The target is a YCII domain-containing protein from a Rubrivivax species: MKEFILFMYNDALNAEAANDGEKWDNYFSNLHATGRFDGGSFIGLGLKFQKGQADQMSETDMDGIIRVRAESMAEAKVFLIGNPTYEAGGTVEIRELPRDE

The starting design is an 86-residue minibinder: MTEEEARERAIEKARELGASEESQDLVGLAAGIFLRALRSGGITLEEALERIREFAEDLKDVDEDLAEAVLFVAELVKEVERERER

Modelled complex:
């Protein structure tokens, strides 16, 4: 069983739907029911730091993360179903979180 | 039909087609998620069927048995929707 992270971006065509609290409540309830949900969080504004460089504001429009367990990327894609960002036309990026043996 | 029943039928269909245990788990997960999304209003029936078709098409060249099992989820979703209309 691998772990995947979903990054939600603030670029939905239907911003009202993407930010609908009831839709998010339903989506999280469905995630919990799968037994595959490892947690998530809203992501706010950030700063970037690089040794020897001035601090910078983060330029990403990422506004949330969700971690799920799945056997493969194909299985992880199933979690896009009913995701308010995705269903509203926003971008959801999925990446594998590698695990040590 | 309950979610548990739908998952069991989807898994059984995948097993009958000779799909691996991993593929059986994927199909069961998909059945559960599609049903919950439909019932909660997160997607429409038309959207669910479109997503299912896309999943099956992506899998067709990789695992034909899995792709066929995924298409069976579409029949389960349709059956559930017909029950709701009564």
């Amino acid at each position: 069983m691998k772990e995947f992270i979903l990054f939600m971006y603030n670029d939905a065509l239907n911003a009202e739907a993407a930010n609908d609290g009831e839709k998010w409540d339903n989506y999280f309830s469905n995630l919990h029911a799968t037994g595959r949900f490892d947690g998530g969080s809203f992501i706010g504004l950030g700063l970037k730091f690089q040794k020897g460089q001035a601090d910078q504001m983060s330029e990403t429009d990422m506004d949330g993360i969700i971690r799920v367990r799945a056997e493969s990327m194909a299985e992880a894609k199933v979690f896009l179903i009913g995701n308010p960002t995705y269903e509203a036309g926003g971008t959801v990026e999925i990446r594998e979180l590698p695990r040590d043996e | 039909m309950t979610e548990e029943e739908a998952r069991e039928r989807a898994i059984e269909k995948a097993r009958e087609l000779g799909a691996s245990e991993e593929s059986q788990d994927l199909v069961g997960l998909a059945a559960g998620i599609f049903l919950r999304a439909l019932r909660s209003g997160g997607i429409t029936l038309e959207e669910a069927l479109e997503r299912i078709r896309e999943f099956a098409e992506d899998l067709k060249d990789v695992d034909e048995d899995l792709a066929e099992a995924v298409l069976f989820v579409a029949e389960l979703v349709k059956e559930v929707e017909r029950e709701r209309e009564r």

The site combines the target's hydrophobic Val78, Phe79 and Ile81 with polar residues such as Asn30 and Thr34 and the charged Glu75, Lys77 and Glu87. The binder meets it with helices 2 and 3 and the loop between them. All structures here are modeled, so every effect on binding is a prediction and not a measurement. Each mutant is built on and compared with the reference, the best design so far.

## Mutant 1: Ala30Phe

The binder's Ala30, in helix 2, rests against target Val78. With phenylalanine here, the design is less likely to bind, by the model. No reliable bound arrangement emerges, perhaps because a ring cannot fit where a methyl group sits.

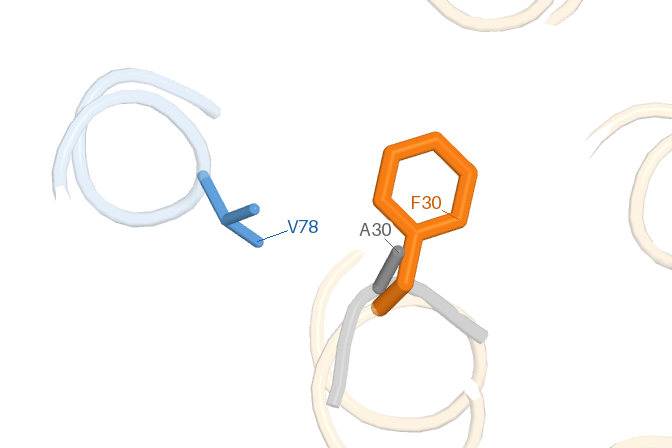
Ala30Phe beside target Val78, with the old side chain gray, the new one orange and the target blue. These views use one predicted model apiece and draw its polar contacts as dashes; only those that persist from model to model count as bonds in the text.

## Mutant 2: Ile33Arg

One turn along, the binder's Ile33 touches target Thr34, Val78, Phe79 and Ile81. Arginine is predicted to diminish binding sharply. The mutant cannot be placed with confidence, and the likely cause is the cost of burying a charge among mostly nonpolar side chains.

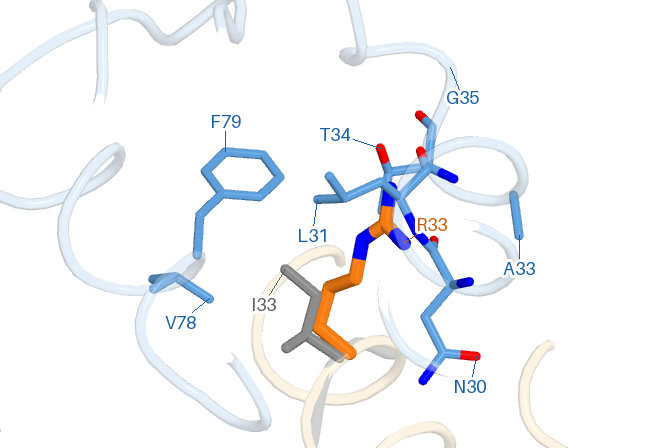
Ile33Arg laid onto the reference pose, near target Thr34, Val78 and Phe79.

## Mutant 3: Phe55Lys

Phe55, in binder helix 3, lies against target Val78. By the model, lysine makes the design far less likely to bind. Its docking is uncertain, but the new positive charge may be repelled by nearby target Lys77.

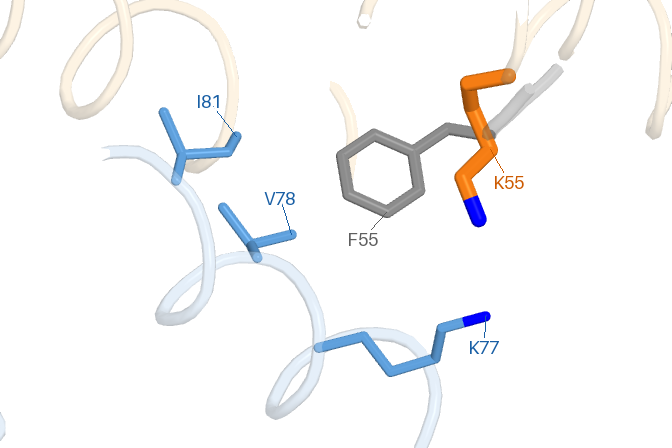
Phe55Lys with target Lys77, Val78 and Ile81.

## Mutant 4: Arg51Glu

The binder's Arg51, also in helix 3, contacts target Ile81 and Tyr86 and forms a salt bridge with target Glu87. Reversing its charge is predicted to boost binding greatly, and this mutant becomes the reference.

Glu51 gives up those contacts and sits near the like charge of target Glu87, while binder Leu26 gains a contact with target Val78. The local contacts do not explain the gain. Removing the long arginine might let helix 2 settle better.

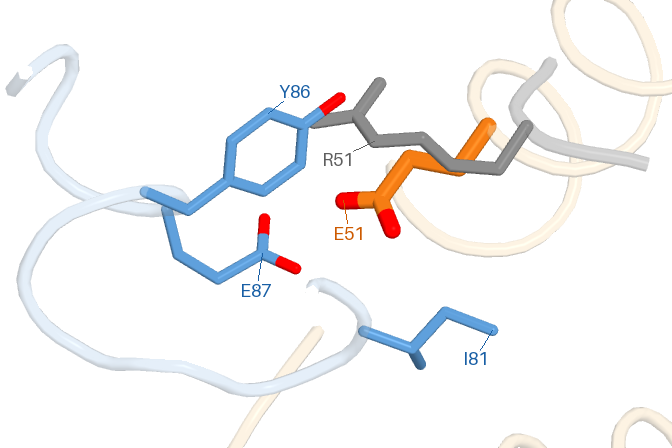
Arg51Glu with target Ile81, Tyr86 and Glu87.

## Mutant 5: Gly42Val/Ile43Ala

In the binder's loop, Gly42 grazes target Glu87 and Ile43 leans on it. The double mutant is much less likely to bind, by the model, and has no dependable pose. Valine may forbid a turn that glycine allows, or alanine may remove useful packing; the two effects cannot be separated.

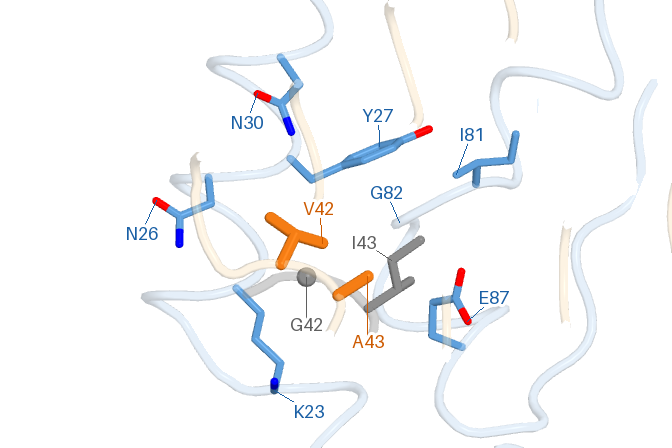
Gly42Val/Ile43Ala with target residues including Lys23, Asn26 and Glu87.

## Mutant 6: Ala30Lys/Glu54Leu

Binder Ala30 faces target Val78, while Glu54 in helix 3 only brushes target Tyr86. Together the replacements are predicted to diminish binding severely. No convincing complex forms in the model. Crowding at position 30 would fit the earlier phenylalanine result, although Leu54 may contribute.

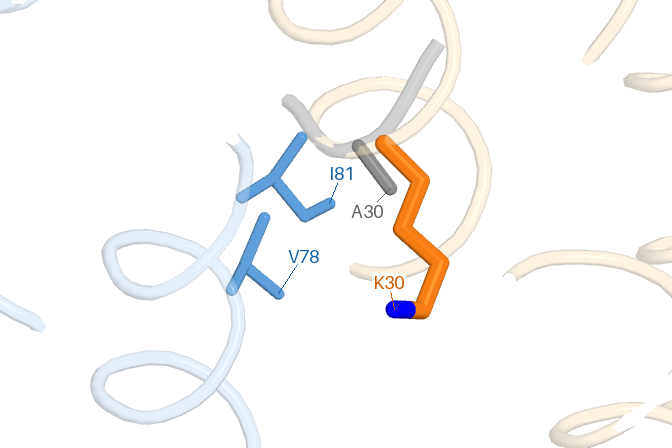
Ala30Lys with target Val78 and Ile81.

## Mutant 7: Glu22Leu/Leu29Phe

In binder helix 2, Glu22 touches target Glu71, and Leu29 touches target Thr34, Glu75, Val78 and Phe79. The model finds this mutant far less likely to bind.

The binder docks differently. Leu22 meets target Arg36, Ala70, Glu71 and Glu75, while Phe29 leaves target Glu75 and adds target Tyr27, Asn30, Leu31 and Ile81. The larger ring may displace the helix, though either replacement could be responsible. Touching more residues need not mean fitting better.

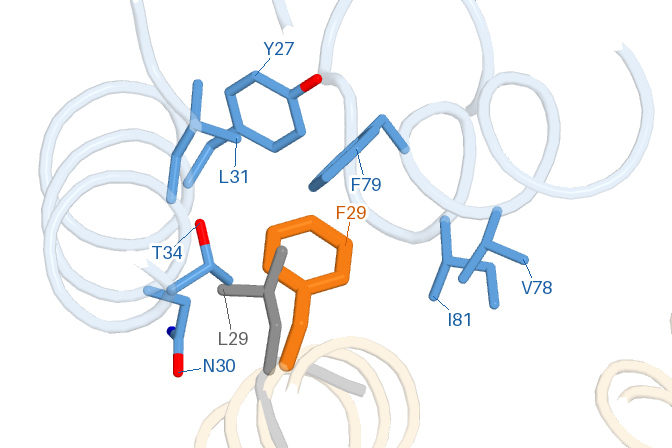
Leu29Phe, with the old binder laid onto the new pose, near target Tyr27, Leu31, Thr34 and Phe79.

## Mutant 8: Phe34Tyr/Phe55Asn

In the reference, binder Phe34 in helix 2 contacts target Ile81, and binder Phe55 now lies against target Lys77. This pair makes the design more likely to bind, by the model, and both replacements join Arg51Glu in the reference.

Tyr34 keeps the contact with target Ile81, and Asn55 hydrogen-bonds to target Lys77. Binder Ser40 gains a hydrogen bond to target Asn30, while the losses include the salt bridge from binder Asp58 to target Lys77. A neutral amide plausibly suits that lysine better than another lysine does, but neither replacement can be credited alone.

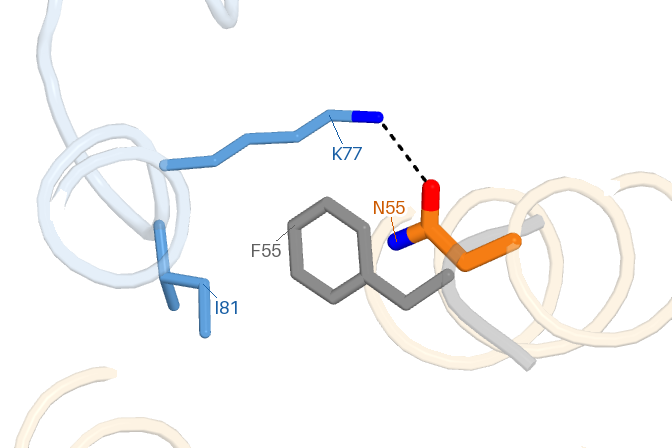
Phe55Asn with target Lys77 and Ile81.

## Mutant 9: Arg36Leu

The binder's Arg36, late in helix 2, lies against target Asn30 and Ala33. Leucine is predicted to leave binding about the same and is not kept. It touches target Asn30 and makes a backbone hydrogen bond to it, while binder Asn55 loses its bond to target Lys77. The arginine's charge appears dispensable.

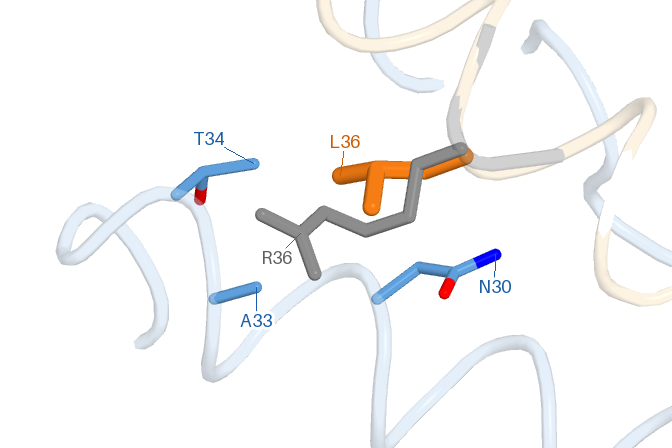
Arg36Leu with target Asn30, Ala33 and Thr34.

## Mutant 10: Ile33Met/Arg36Leu

Binder Ile33 now touches target Thr34, Phe79 and Ile81, and binder Arg36 touches target Asn30 and Ala33. By the model, the mutant is about as likely to bind as the reference, which stays.

Met33 trades target Thr34 for Val78, and Leu36 keeps both neighbors while adding the backbone bond to target Asn30. Binder Leu26 loses target Val78, and binder Asn55 its hydrogen bond. Methionine probably fits because, unlike arginine, it keeps position 33 hydrophobic.

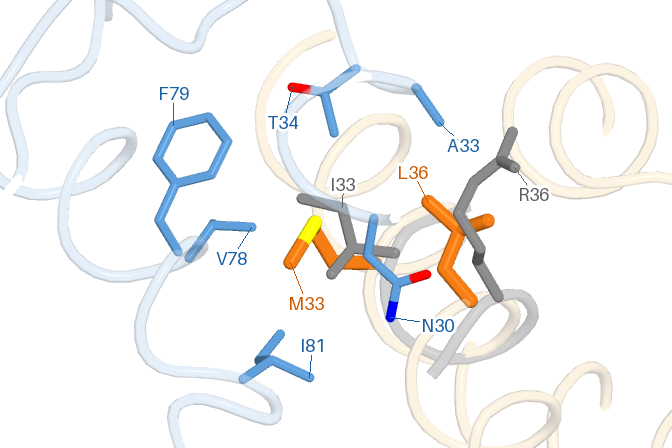
Ile33Met/Arg36Leu with target Asn30, Ala33, Val78, Phe79 and Ile81.

## Mutant 11: Leu26Tyr

Leu26, early in binder helix 2, sits on target Ala74 and Val78. Tyrosine is predicted to diminish binding strongly. It retains both contacts and adds target Glu75, but the bond from binder Asn55 to target Lys77 disappears. Mutant 9 loses that bond without penalty, so a poor fit of the bulky, polar ring is the likelier cause.

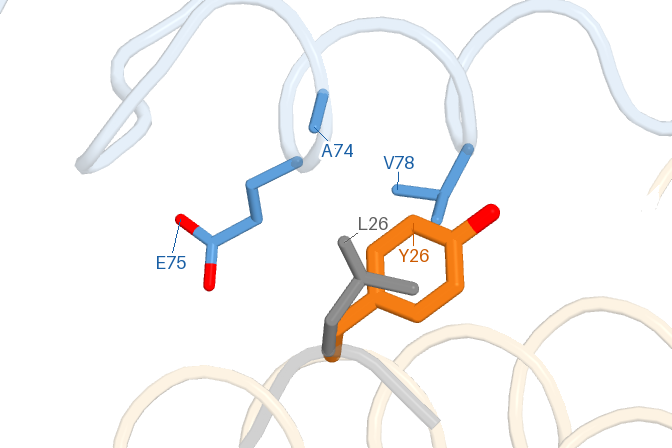
Leu26Tyr with target Ala74, Glu75 and Val78.

## Mutant 12: Leu29Tyr/Tyr34Val

Binder Leu29 contacts target Glu75, Val78 and Phe79, and binder Tyr34 contacts target Ile81. Replacing both leaves the design much less likely to bind, by the model.

The pose shifts, with Tyr29 leaving target Glu75 and reaching target Asn30, Leu31 and Thr34. Val34 still touches target Ile81, but binder Leu26 and Ala30 lose target Ala74 and Val78, respectively. As in mutant 7, a ring at position 29 may push the helix out of place, though neither mutant isolates it.

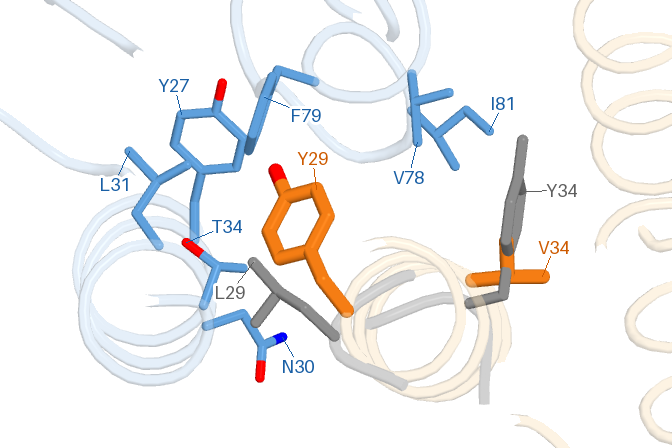
Leu29Tyr/Tyr34Val, with the old binder laid onto the new pose, near target Leu31, Thr34, Phe79 and Ile81.

## Mutant 13: Gly28Leu/Ile33Ala

Gly28 in binder helix 2 has no lasting target contact, whereas Ile33 meets target Thr34, Phe79 and Ile81. These replacements are predicted to diminish binding greatly.

Leu28 finds no steady partner, and Ala33 reaches only target Ile81. Binder Leu26 and Ala30 lose target Val78, and binder Leu29 loses target Phe79. Alanine probably underfills the hydrophobic patch, although Leu28 could also disturb the binder's fold.

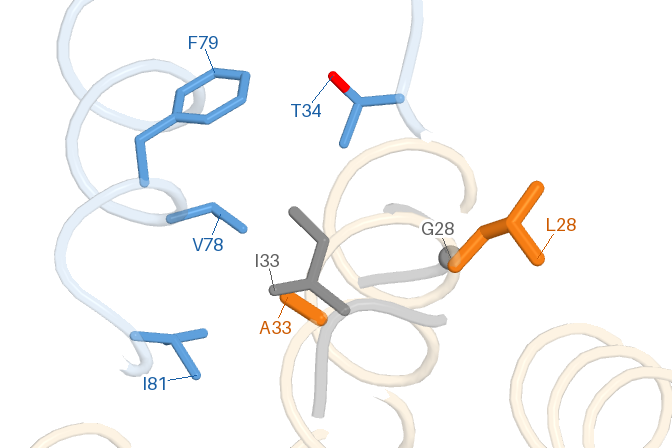
Gly28Leu/Ile33Ala with target Thr34, Val78, Phe79 and Ile81.

## Mutant 14: Arg36His/Ala37Leu

Binder Arg36 rests on target Asn30 and Ala33, and its neighbor Ala37 lightly touches target Asn30 and Ile81. By the model, this design is far less likely to bind, and its placement is unresolved. Since position 36 tolerates leucine, crowding at position 37 is a reasonable suspect, but histidine is not tested alone.

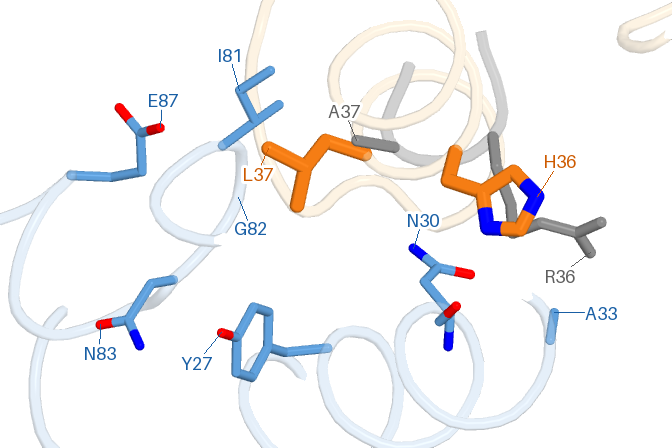
Arg36His/Ala37Leu laid onto the reference pose, near target Tyr27, Asn30, Ala33 and Ile81.

## Mutant 15: Leu29Met/Tyr34Phe

Binder Leu29 lies on target Glu75, Val78 and Phe79, and binder Tyr34, here returned to phenylalanine, lies on target Ile81. The pair is predicted to diminish binding steeply. Both new residues keep the same partners, so the contacts offer no explanation. Leucine's branched shape or tyrosine's hydroxyl may matter.

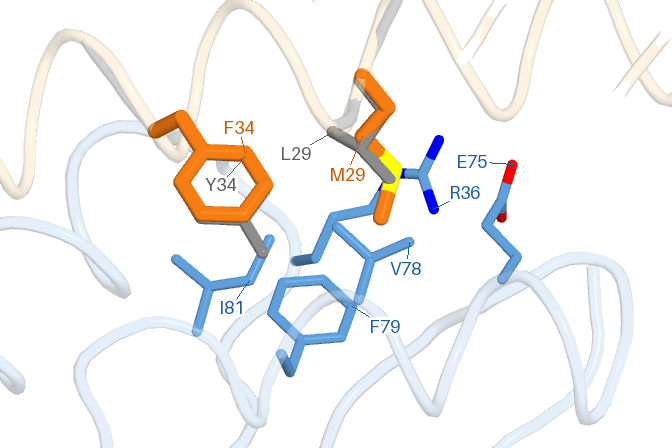
Leu29Met/Tyr34Phe with target Glu75, Val78, Phe79 and Ile81.

## Mutant 16: Ile33Met/Val73Leu

Binder Ile33 touches target Thr34, Phe79 and Ile81, while Val73 in binder helix 4 has no steady contact with the target. The mutant is more likely to bind, by the model, and becomes the reference.

Met33 covers target Val78, Phe79 and Ile81, and Leu73 stays off the interface. Binder Leu29 regains target Thr34, and binder Gly41 makes a backbone hydrogen bond to target Lys23, although binder Ser40 loses its bond to target Asn30. Met33 brings no gain in mutant 10, so Leu73 may help through the binder's internal packing, alone or together with methionine.

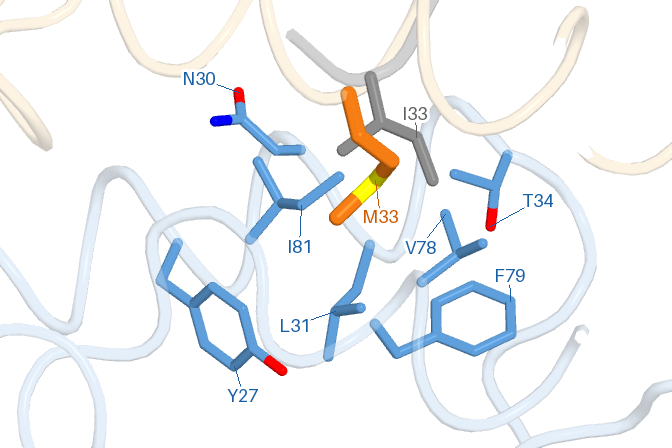
Ile33Met with target Thr34, Val78, Phe79 and Ile81.

## Mutant 17: Leu26Tyr/Arg36Leu

Binder Leu26 now contacts target Ala74, Glu75 and Val78, and binder Arg36 contacts target Asn30 and Ala33. The combination is predicted to diminish binding and is not kept.

Tyr26 has the same partners, while Leu36 retains only target Asn30. Binder Met33 gains target Thr34 and binder Ser40 bonds to target Asn30 again, but the hydrogen bonds to target Lys23 and Lys77 are lost. The earlier single replacements point to tyrosine as the probable cause.

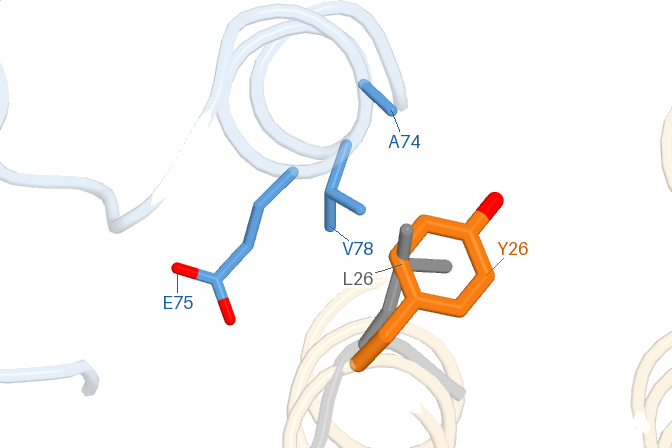
Leu26Tyr beside target Ala74, Glu75 and Val78.

## What the target wants

The best design is mutant 16, carrying Ile33Met/Phe34Tyr/Arg51Glu/Phe55Asn/Val73Leu. By the model, it is far more likely to bind than the starting design.

Its sequence is: MTEEEARERAIEKARELGASEESQDLVGLAAGMYLRALRSGGITLEEALEEIRENAEDLKDVDEDLAEAVLFLAELVKEVERERER

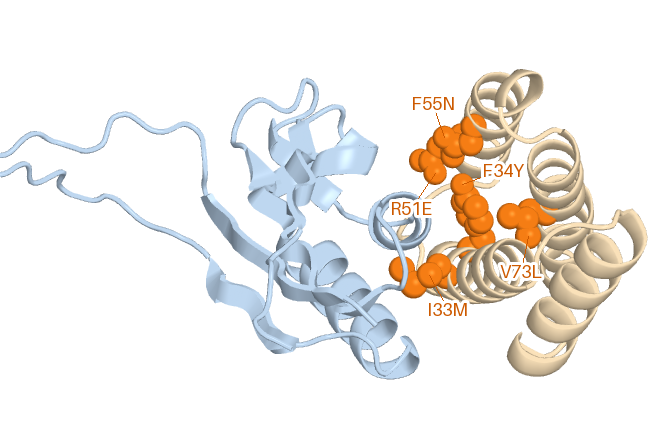
The final complex, with the target pale blue, the binder pale orange and the side chains that differ from the start as orange spheres.

The predictions favor a closely fitted hydrophobic face on binder helix 2, laid across target Val78, Phe79 and Ile81. It has leucine at positions 26 and 29, a small alanine at 30, methionine or isoleucine at 33, and tyrosine at 34. Binder position 36 accepts arginine or leucine.

Around that face, they favor glutamate over arginine at binder position 51, despite nearby target Glu87, and a neutral hydrogen-bonding partner for target Lys77 at position 55. Support for binder Tyr34, Asn55 and Leu73 comes only from paired replacements.

In the binder, they disfavor tyrosine at 26, bulk at 30, and positive charge at 33 or 55. Paired replacements also suggest caution with rings or methionine at 29, alanine at 33, a larger residue at 37, and changes to the loop's Gly42 and Ile43.